The target is a DUF3558 domain-containing protein from Streptomyces.

Target sequence: MNVLLGALALTGCSGGGEEKRAYDIPGALCGIPLDAGLVEPFLPGGKTLTTKESAPNGGTKRCDVLIDGDIVLRQTRTWWARGESATSVASGYLGVQGAKVSADSRFVHSGTGGVGKTSSCTSDDHPRQNLYTIIHVLAPDQEDPVAMEELITAFTAAVEDSEDCN

Starting minibinder sequence: MYLTKEQLERLFRELRKNFPKSFAKKVRELIKKKGGKVTLAEVFQFVEDNYDDFDLIQKLHKELRK

Here is the predicted structure of the unmutated complex.
Amino acid sequence: MNVLLGALALTGCSGGGEEKRAYDIPGALCGIPLDAGLVEPFLPGGKTLTTKESAPNGGTKRCDVLIDGDIVLRQTRTWWARGESATSVASGYLGVQGAKVSADSRFVHSGTGGVGKTSSCTSDDHPRQNLYTIIHVLAPDQEDPVAMEELITAFTAAVEDSEDCN
Amino acid sequence: MYLTKEQLERLFRELRKNFPKSFAKKVRELIKKKGGKVTLAEVFQFVEDNYDDFDLIQKLHKELRK
């Protein structure tokens, strides 16, 4: 009885590599502090975690998280015209379609993505703009709307404390 | 939600008006590869990845929301 259950549990490693993480989740991604426990629900199993920063234009910065060379999560910080809603910004990004709006209208989220509207971020290079945060989970089968609400909220707060905001 | 025929016409008009011909061609190729069915997010992410004029990118996004 216990041997069969134990053997089935051990042979349950038919999901093998995807169930095991042989990498550590850092406490900051591309210089933005985030509790590893907030990011963990969206990271698949694998051997290595790396990050790649990019700035595709003068108002957008990205941090891609790669597991074994595959992009699994993308964090974007981007300036938009002051007054744009989080919902309006979300229409330009993957993973946040059909998203739920927070009570204060600052956040929208789905199981695979989120957008946050930062408060009080300014930049001399972006004088009529506000800073927005976007998360998109590209890894398959990692939907978790409760975890995403927590993650986009925490990521937005961390960005508000970052050099991008001040 | 795929872009409507009217939105695609606005996209191609804005590409012809404000973007280099070589870039407009890249966007047309994306749309062709997807069988003419693309979302606003798919187009905007491609443009954001491949064009660095921040103000034009955001103007394009605004035009496609109309």

All structures and outcomes here are computed with a structural model, so they are plausible predictions that no experiment has checked.

The first variant, E48D, ranks far below the starting design. In the binder's third helix, E48 forms a salt bridge with target R62, and both hydrogen-bonds to and rests against target Y93. Aspartate keeps the charge but is one carbon shorter, and the binder can no longer be placed reliably on the target. Reach probably matters here.

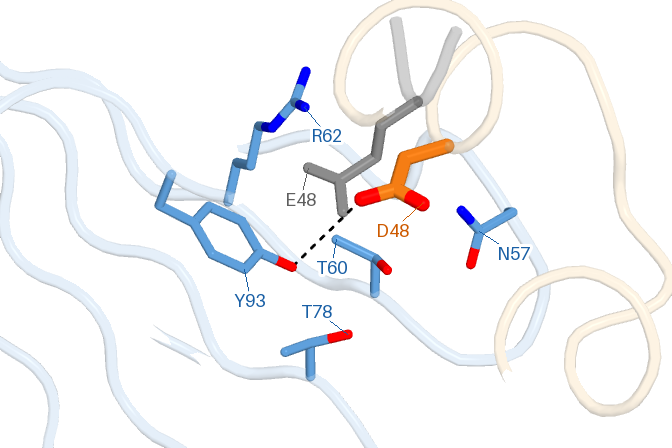
E48D, with the old side chain in gray, the new one in orange, and target residues including R62 and Y93 in blue. The close-ups each come from a single predicted structure, whose polar contacts are dashed; some don't hold up in repeat predictions, and the text doesn't count them.

With L40I+F44N+E48M+R65K, predicted binding is greatly reduced. Beforehand, binder L40 touches target S91, binder F44 lies against target W80, G92 and Y93, and the binder's E48 and R65 pair with the target's R62 and E84, respectively. No convincing complex emerges afterward, and the blame cannot be assigned to any single edit.

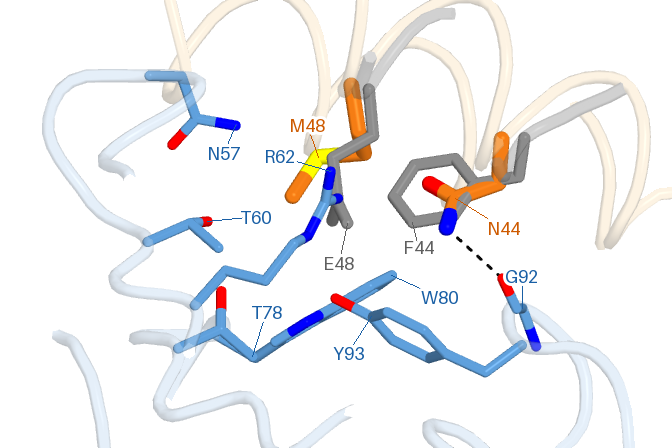
E48M and F44N near target R62, W80, G92 and Y93.

Q45I ranks much worse. Binder Q45, in helix 3, leans on target L94, so a hydrophobic replacement might seem a natural match. Yet the binding arrangement becomes uncertain. Isoleucine branches close to the backbone and has no polar tip, and either feature could be the problem.

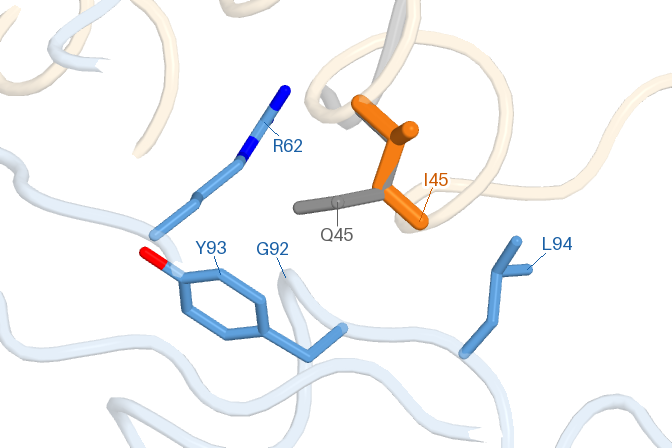
Q45I, overlaid on the earlier design's pose, beside target R62, G92, Y93 and L94.

Q45V also ranks far lower, again without a dependable placement. Valine is smaller than isoleucine, so excess bulk is an unlikely explanation. The spot beside target L94 seems to prefer a longer, flexible side chain with a polar end.

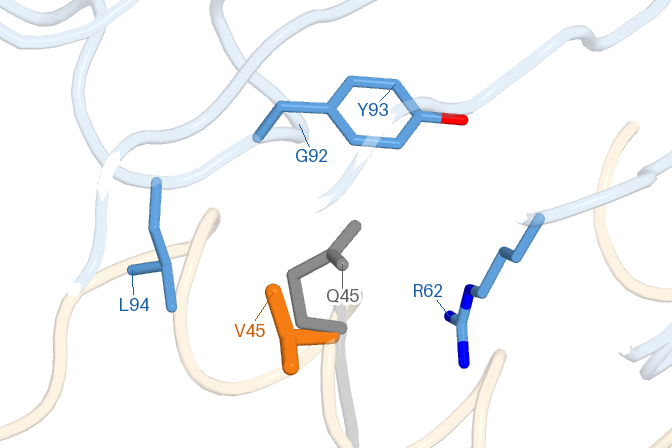
Q45V, overlaid on the earlier design's pose, with target R62, G92, Y93 and L94.

E42K sharply reduces predicted binding. Binder E42, in helix 3, only grazes target L94, but reversing its charge leaves the model unsure where the binder sits. That faint contact does not explain so large a drop.

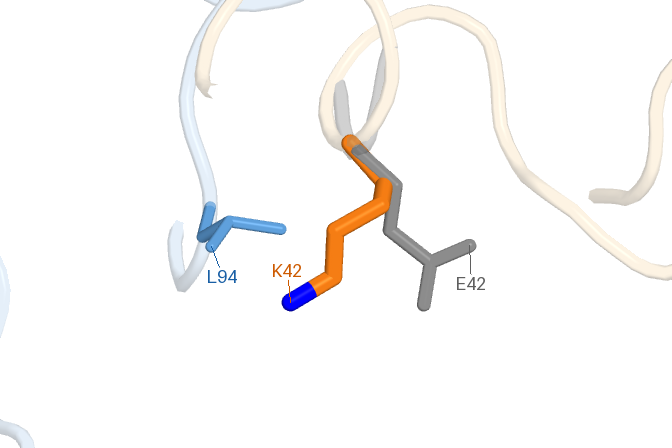
E42K next to target L94, shown in the earlier design's pose.

F54N ranks higher and becomes the best design so far. In binder helix 4, the phenylalanine lies against target N57, G59 and W79. Asparagine stays against target G59 while hydrogen-bonding to the target's Q129 and W79 backbone, which suggests that this patch suits a small polar group better than a ring. Elsewhere, binder D52 gains a hydrogen bond to the backbone of target G58, and binder R65 loses its bond to target S88.

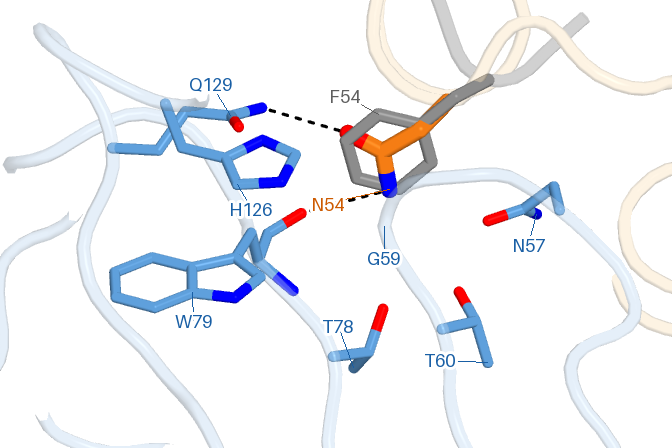
F54N among target N57, G59, W79 and Q129.

Built on that design, A41K+E42N+H61F+R65L ranks far worse. Binder A41 had been tucked against target Y93 and L94, where lysine may not fit, and binder E42 had only skimmed the surface. Phenylalanine cannot reproduce the hydrogen bonds from binder H61 to target S91 and G92, nor leucine the salt bridge from binder R65 to target E84. The variant has no trustworthy bound structure, and these possible causes cannot be separated.

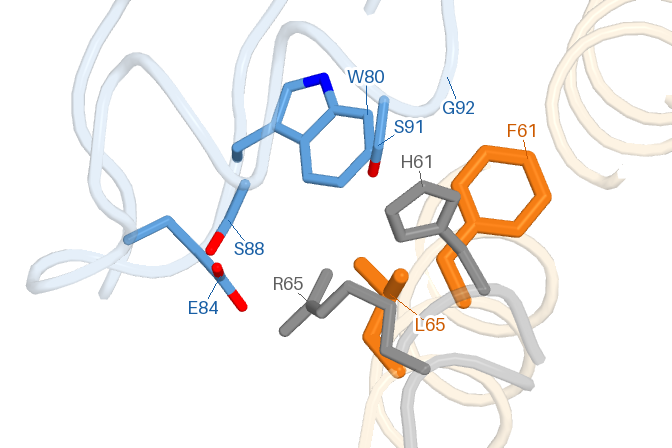
R65L and H61F, placed in the earlier design's pose, near target W80, E84, S88 and S91.

F44H+Q45E+I57L+K62R improves predicted binding, and all four edits are carried forward. Binder H44 keeps a ring against target W80, G92 and Y93 and adds a hydrogen bond to that tyrosine. Binder E45 still lies along target Y93 and L94, but trades glutamine's hydrogen bonds to the target's R62 and G92 backbone for a bond to its L94 backbone. The binder's L57 and R62 make only glancing contact. Other hydrogen bonds come and go nearby, and no edit can be credited alone.

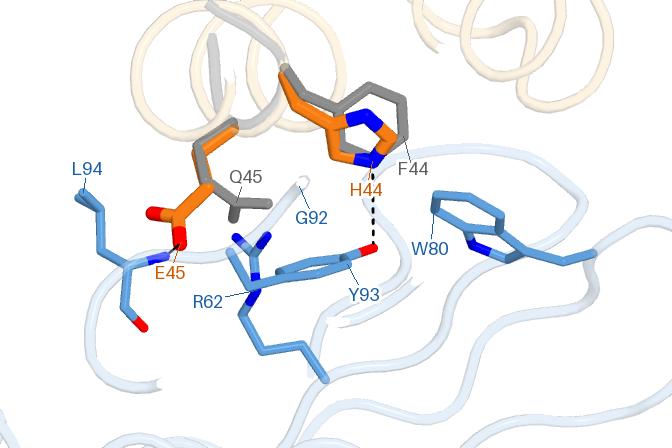
Q45E and F44H with target R62, W80, G92, Y93 and L94.

H44N+E48V+D49N+R65L ranks far below the new best design so far. Without its ring, binder position 44 keeps contact with target G92 but lets go of target W80 and Y93. The other edits remove their positions' salt bridges to target R62 and E84, although binder N49 still hydrogen-bonds to the arginine. Binder E45 also leaves target Y93 and L94 for target R62 and R74. Lost packing and rearranged charge pairs may both contribute.

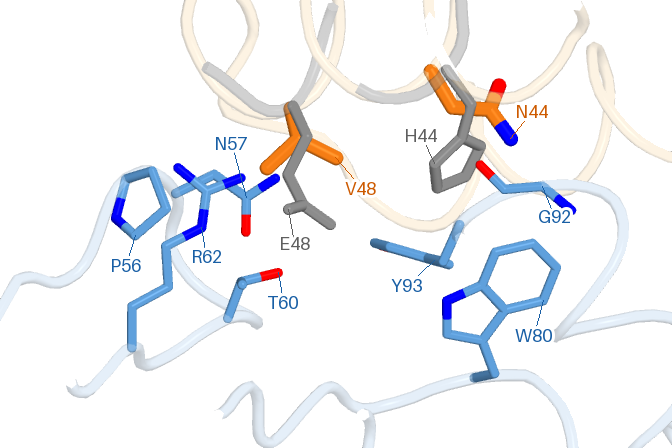
E48V and H44N near target P56, R62, W80 and Y93.

E48V on its own ranks lower. Valine retains contact with target P56 but gives up glutamate's salt bridge to target R62, its hydrogen bond to target Y93, and its packing against target T60 and Y93. The drop is smaller than in the previous variant, suggesting that the other edits there add to the damage.

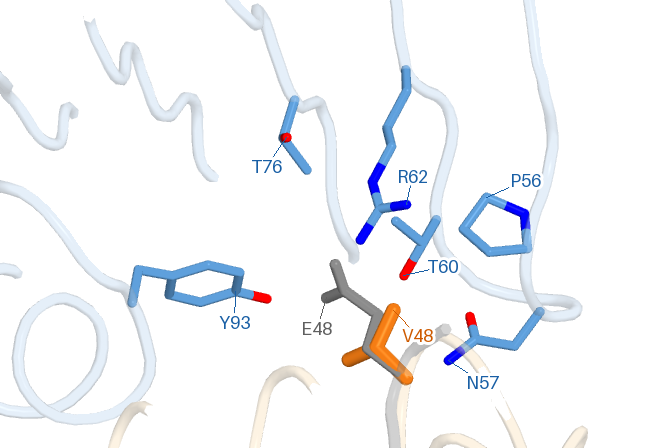
E48V facing target P56, T60, R62 and Y93.

H61N ranks better and is kept. Like histidine, asparagine at this helix 4 position touches target W80 and hydrogen-bonds to target S91. The gains appear elsewhere: binder N54 hydrogen-bonds to target T78, binder R62 forms a salt bridge with target E84, and binder R65 settles against target S88. The smaller side chain may let the helix sit more snugly.

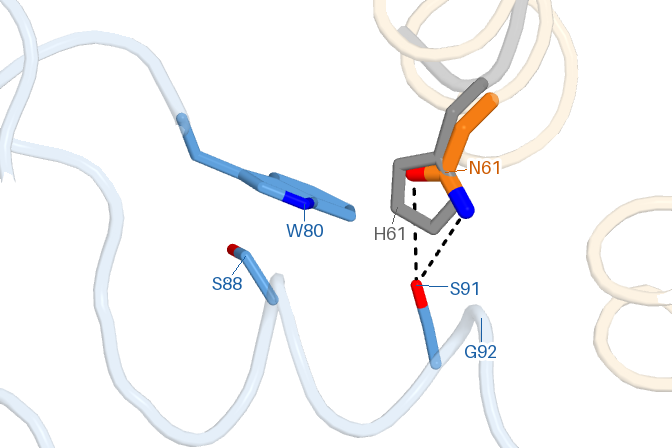
H61N beside target W80, S88, S91 and G92.

Predicted binding is much reduced by N54F, which restores the starting residue. The ring lies against target N57, G59 and W79 but cannot make asparagine's hydrogen bonds to the target's N57, T78 and W79 backbone. The binder's neighboring D52, D55 and Q58 lose hydrogen bonds too, so asparagine appears to support a wider polar network.

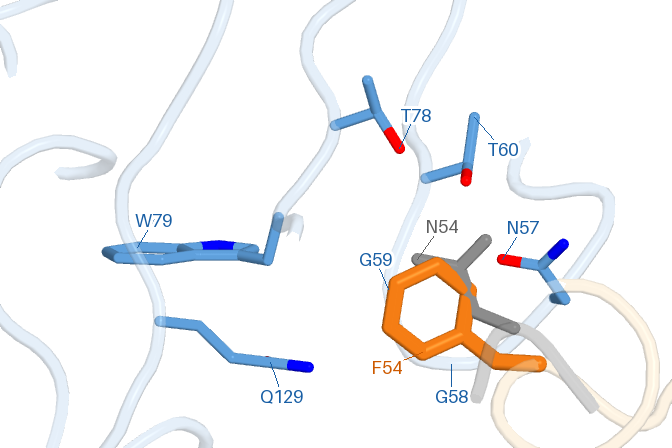
N54F among target N57, G59, T78, W79 and Q129.

L40P ranks much lower. Binder L40, in helix 3, rests on target S91, whereas proline makes no lasting contact. Binder E45 also loses its hold on target Y93 and L94, pairing with target R74 instead. Proline restricts the backbone and may shift how this helix meets the target.

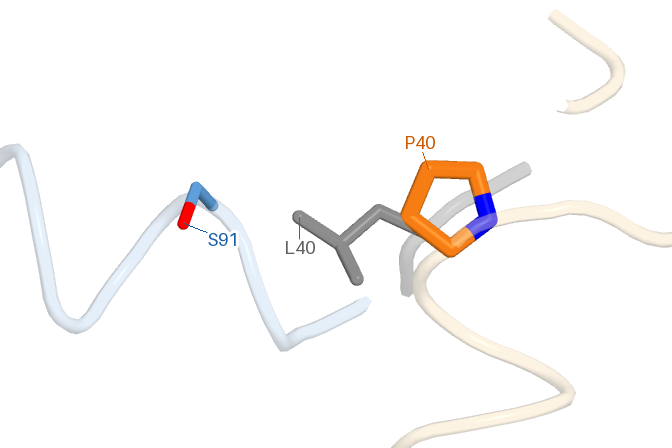
L40P next to target S91.

H44D+E45D+D49P+D52L ranks far worse. The edits remove the ring against target W80 and Y93, shorten the side chain at target L94, and take away an acidic partner of target R62. They also replace the loop aspartate that hydrogen-bonds to the backbone of target G58, and the proline may distort helix 3. No reliable complex is predicted, and any of these changes could be responsible.

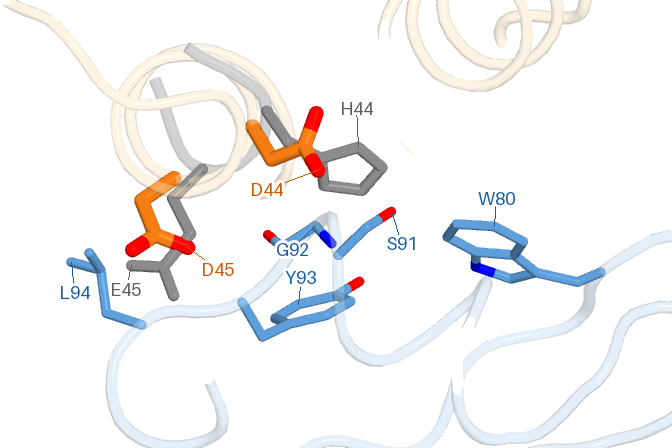
E45D and H44D, overlaid on the earlier design's pose, near target W80, Y93 and L94.

With L40Y, predicted binding is strongly reduced. Tyrosine keeps leucine's contact with target S91 and extends to target G92. Across the interface, however, binder E48 loses target P56, and binder N54 loses target N57 while gaining a bond to target Q129. The larger ring may nudge the binder away from that target loop, though the contacts explain the size of the drop only in part.

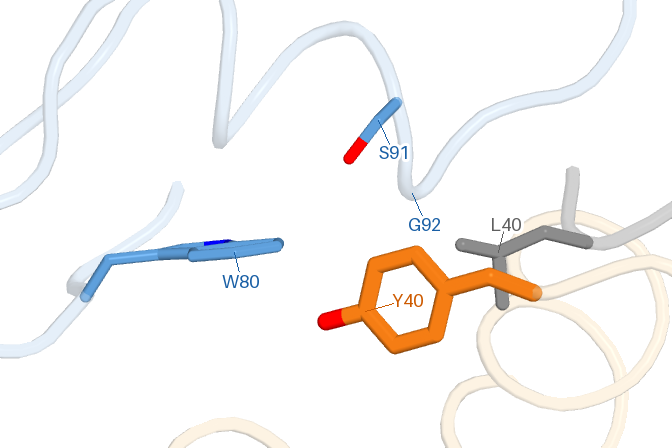
L40Y beside target W80, S91 and G92.

L57V ranks lower. Both leucine and valine at this helix 4 position merely brush target N57, so the effect is probably indirect. The binder's D52 and N54 lose interactions with target N57, and binder E48 parts from target P56. Valine is shorter and less suited to helices, which might alter how those binder residues are held.

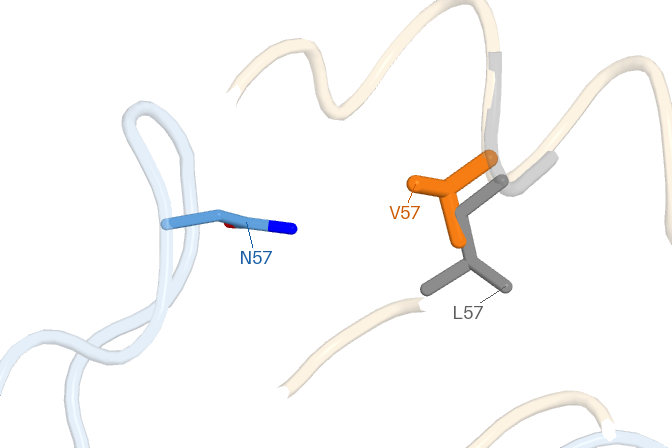
L57V near target N57.

T39R+D52S+N54T+Q58I ranks far lower. Binder T39, in a loop, hardly reaches target L94, but the binder's D52, N54 and Q58 hydrogen-bond to the target backbone at G58, W79 and A81. After the edits, the model finds no clear docking arrangement. Disruption of that network is a reasonable guess, though no single edit is isolated.

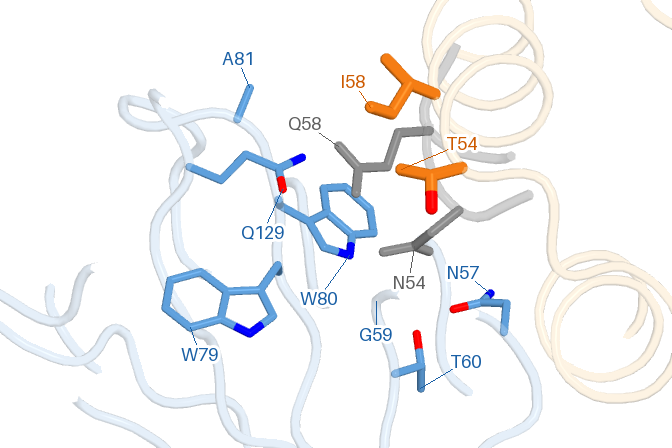
N54T and Q58I, shown in the earlier design's pose, with target N57, W79, W80 and A81.

The best design overall carries F44H+Q45E+F54N+I57L+H61N+K62R. It ranks far higher than the start, and its interface is predicted with confidence.

Final sequence: MYLTKEQLERLFRELRKNFPKSFAKKVRELIKKKGGKVTLAEVHEFVEDNYDDNDLLQKLNRELRK

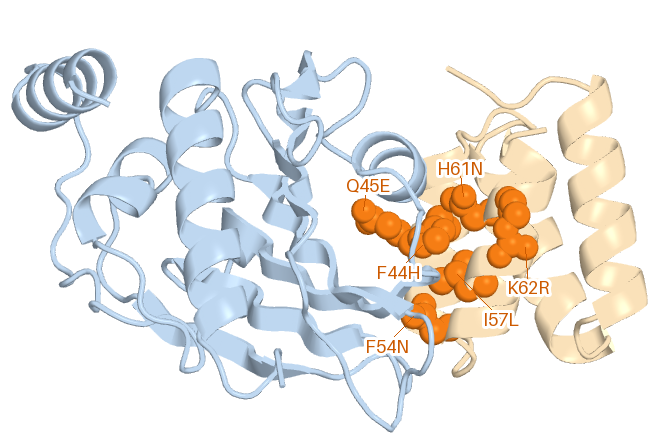
The final complex, with the target in pale blue, the binder in pale orange, and side chains that differ from the start as orange spheres.

Along binder helix 3, the predictions favor close packing around target W80 and S91 through L94, next to acidic partners for target R62. Position 40 does best with leucine. The best design has a small alanine at 41, a histidine ring at 44, and a long, polar glutamate at 45. Position 48 favors glutamate, which reaches both R62 and Y93 on the target, with binder D49 sharing the arginine.

Along helix 4 and the loop before it, the predictions favor polar side chains. Asparagines at binder positions 54 and 61 have the clearest support, since each improves predicted binding as a single edit. The binder's D52 and Q58 hydrogen-bond to the target backbone, and its R62 and R65 pair with target E84, though none of these is tested alone.

The binder changes to avoid, by these predictions, are proline or tyrosine at 40, lysine at 42, isoleucine or valine at 45, a shorter side chain at 48, phenylalanine at 54 and valine at 57. Overall, this target appears to favor polar groups of a suitable length over added hydrophobic surface.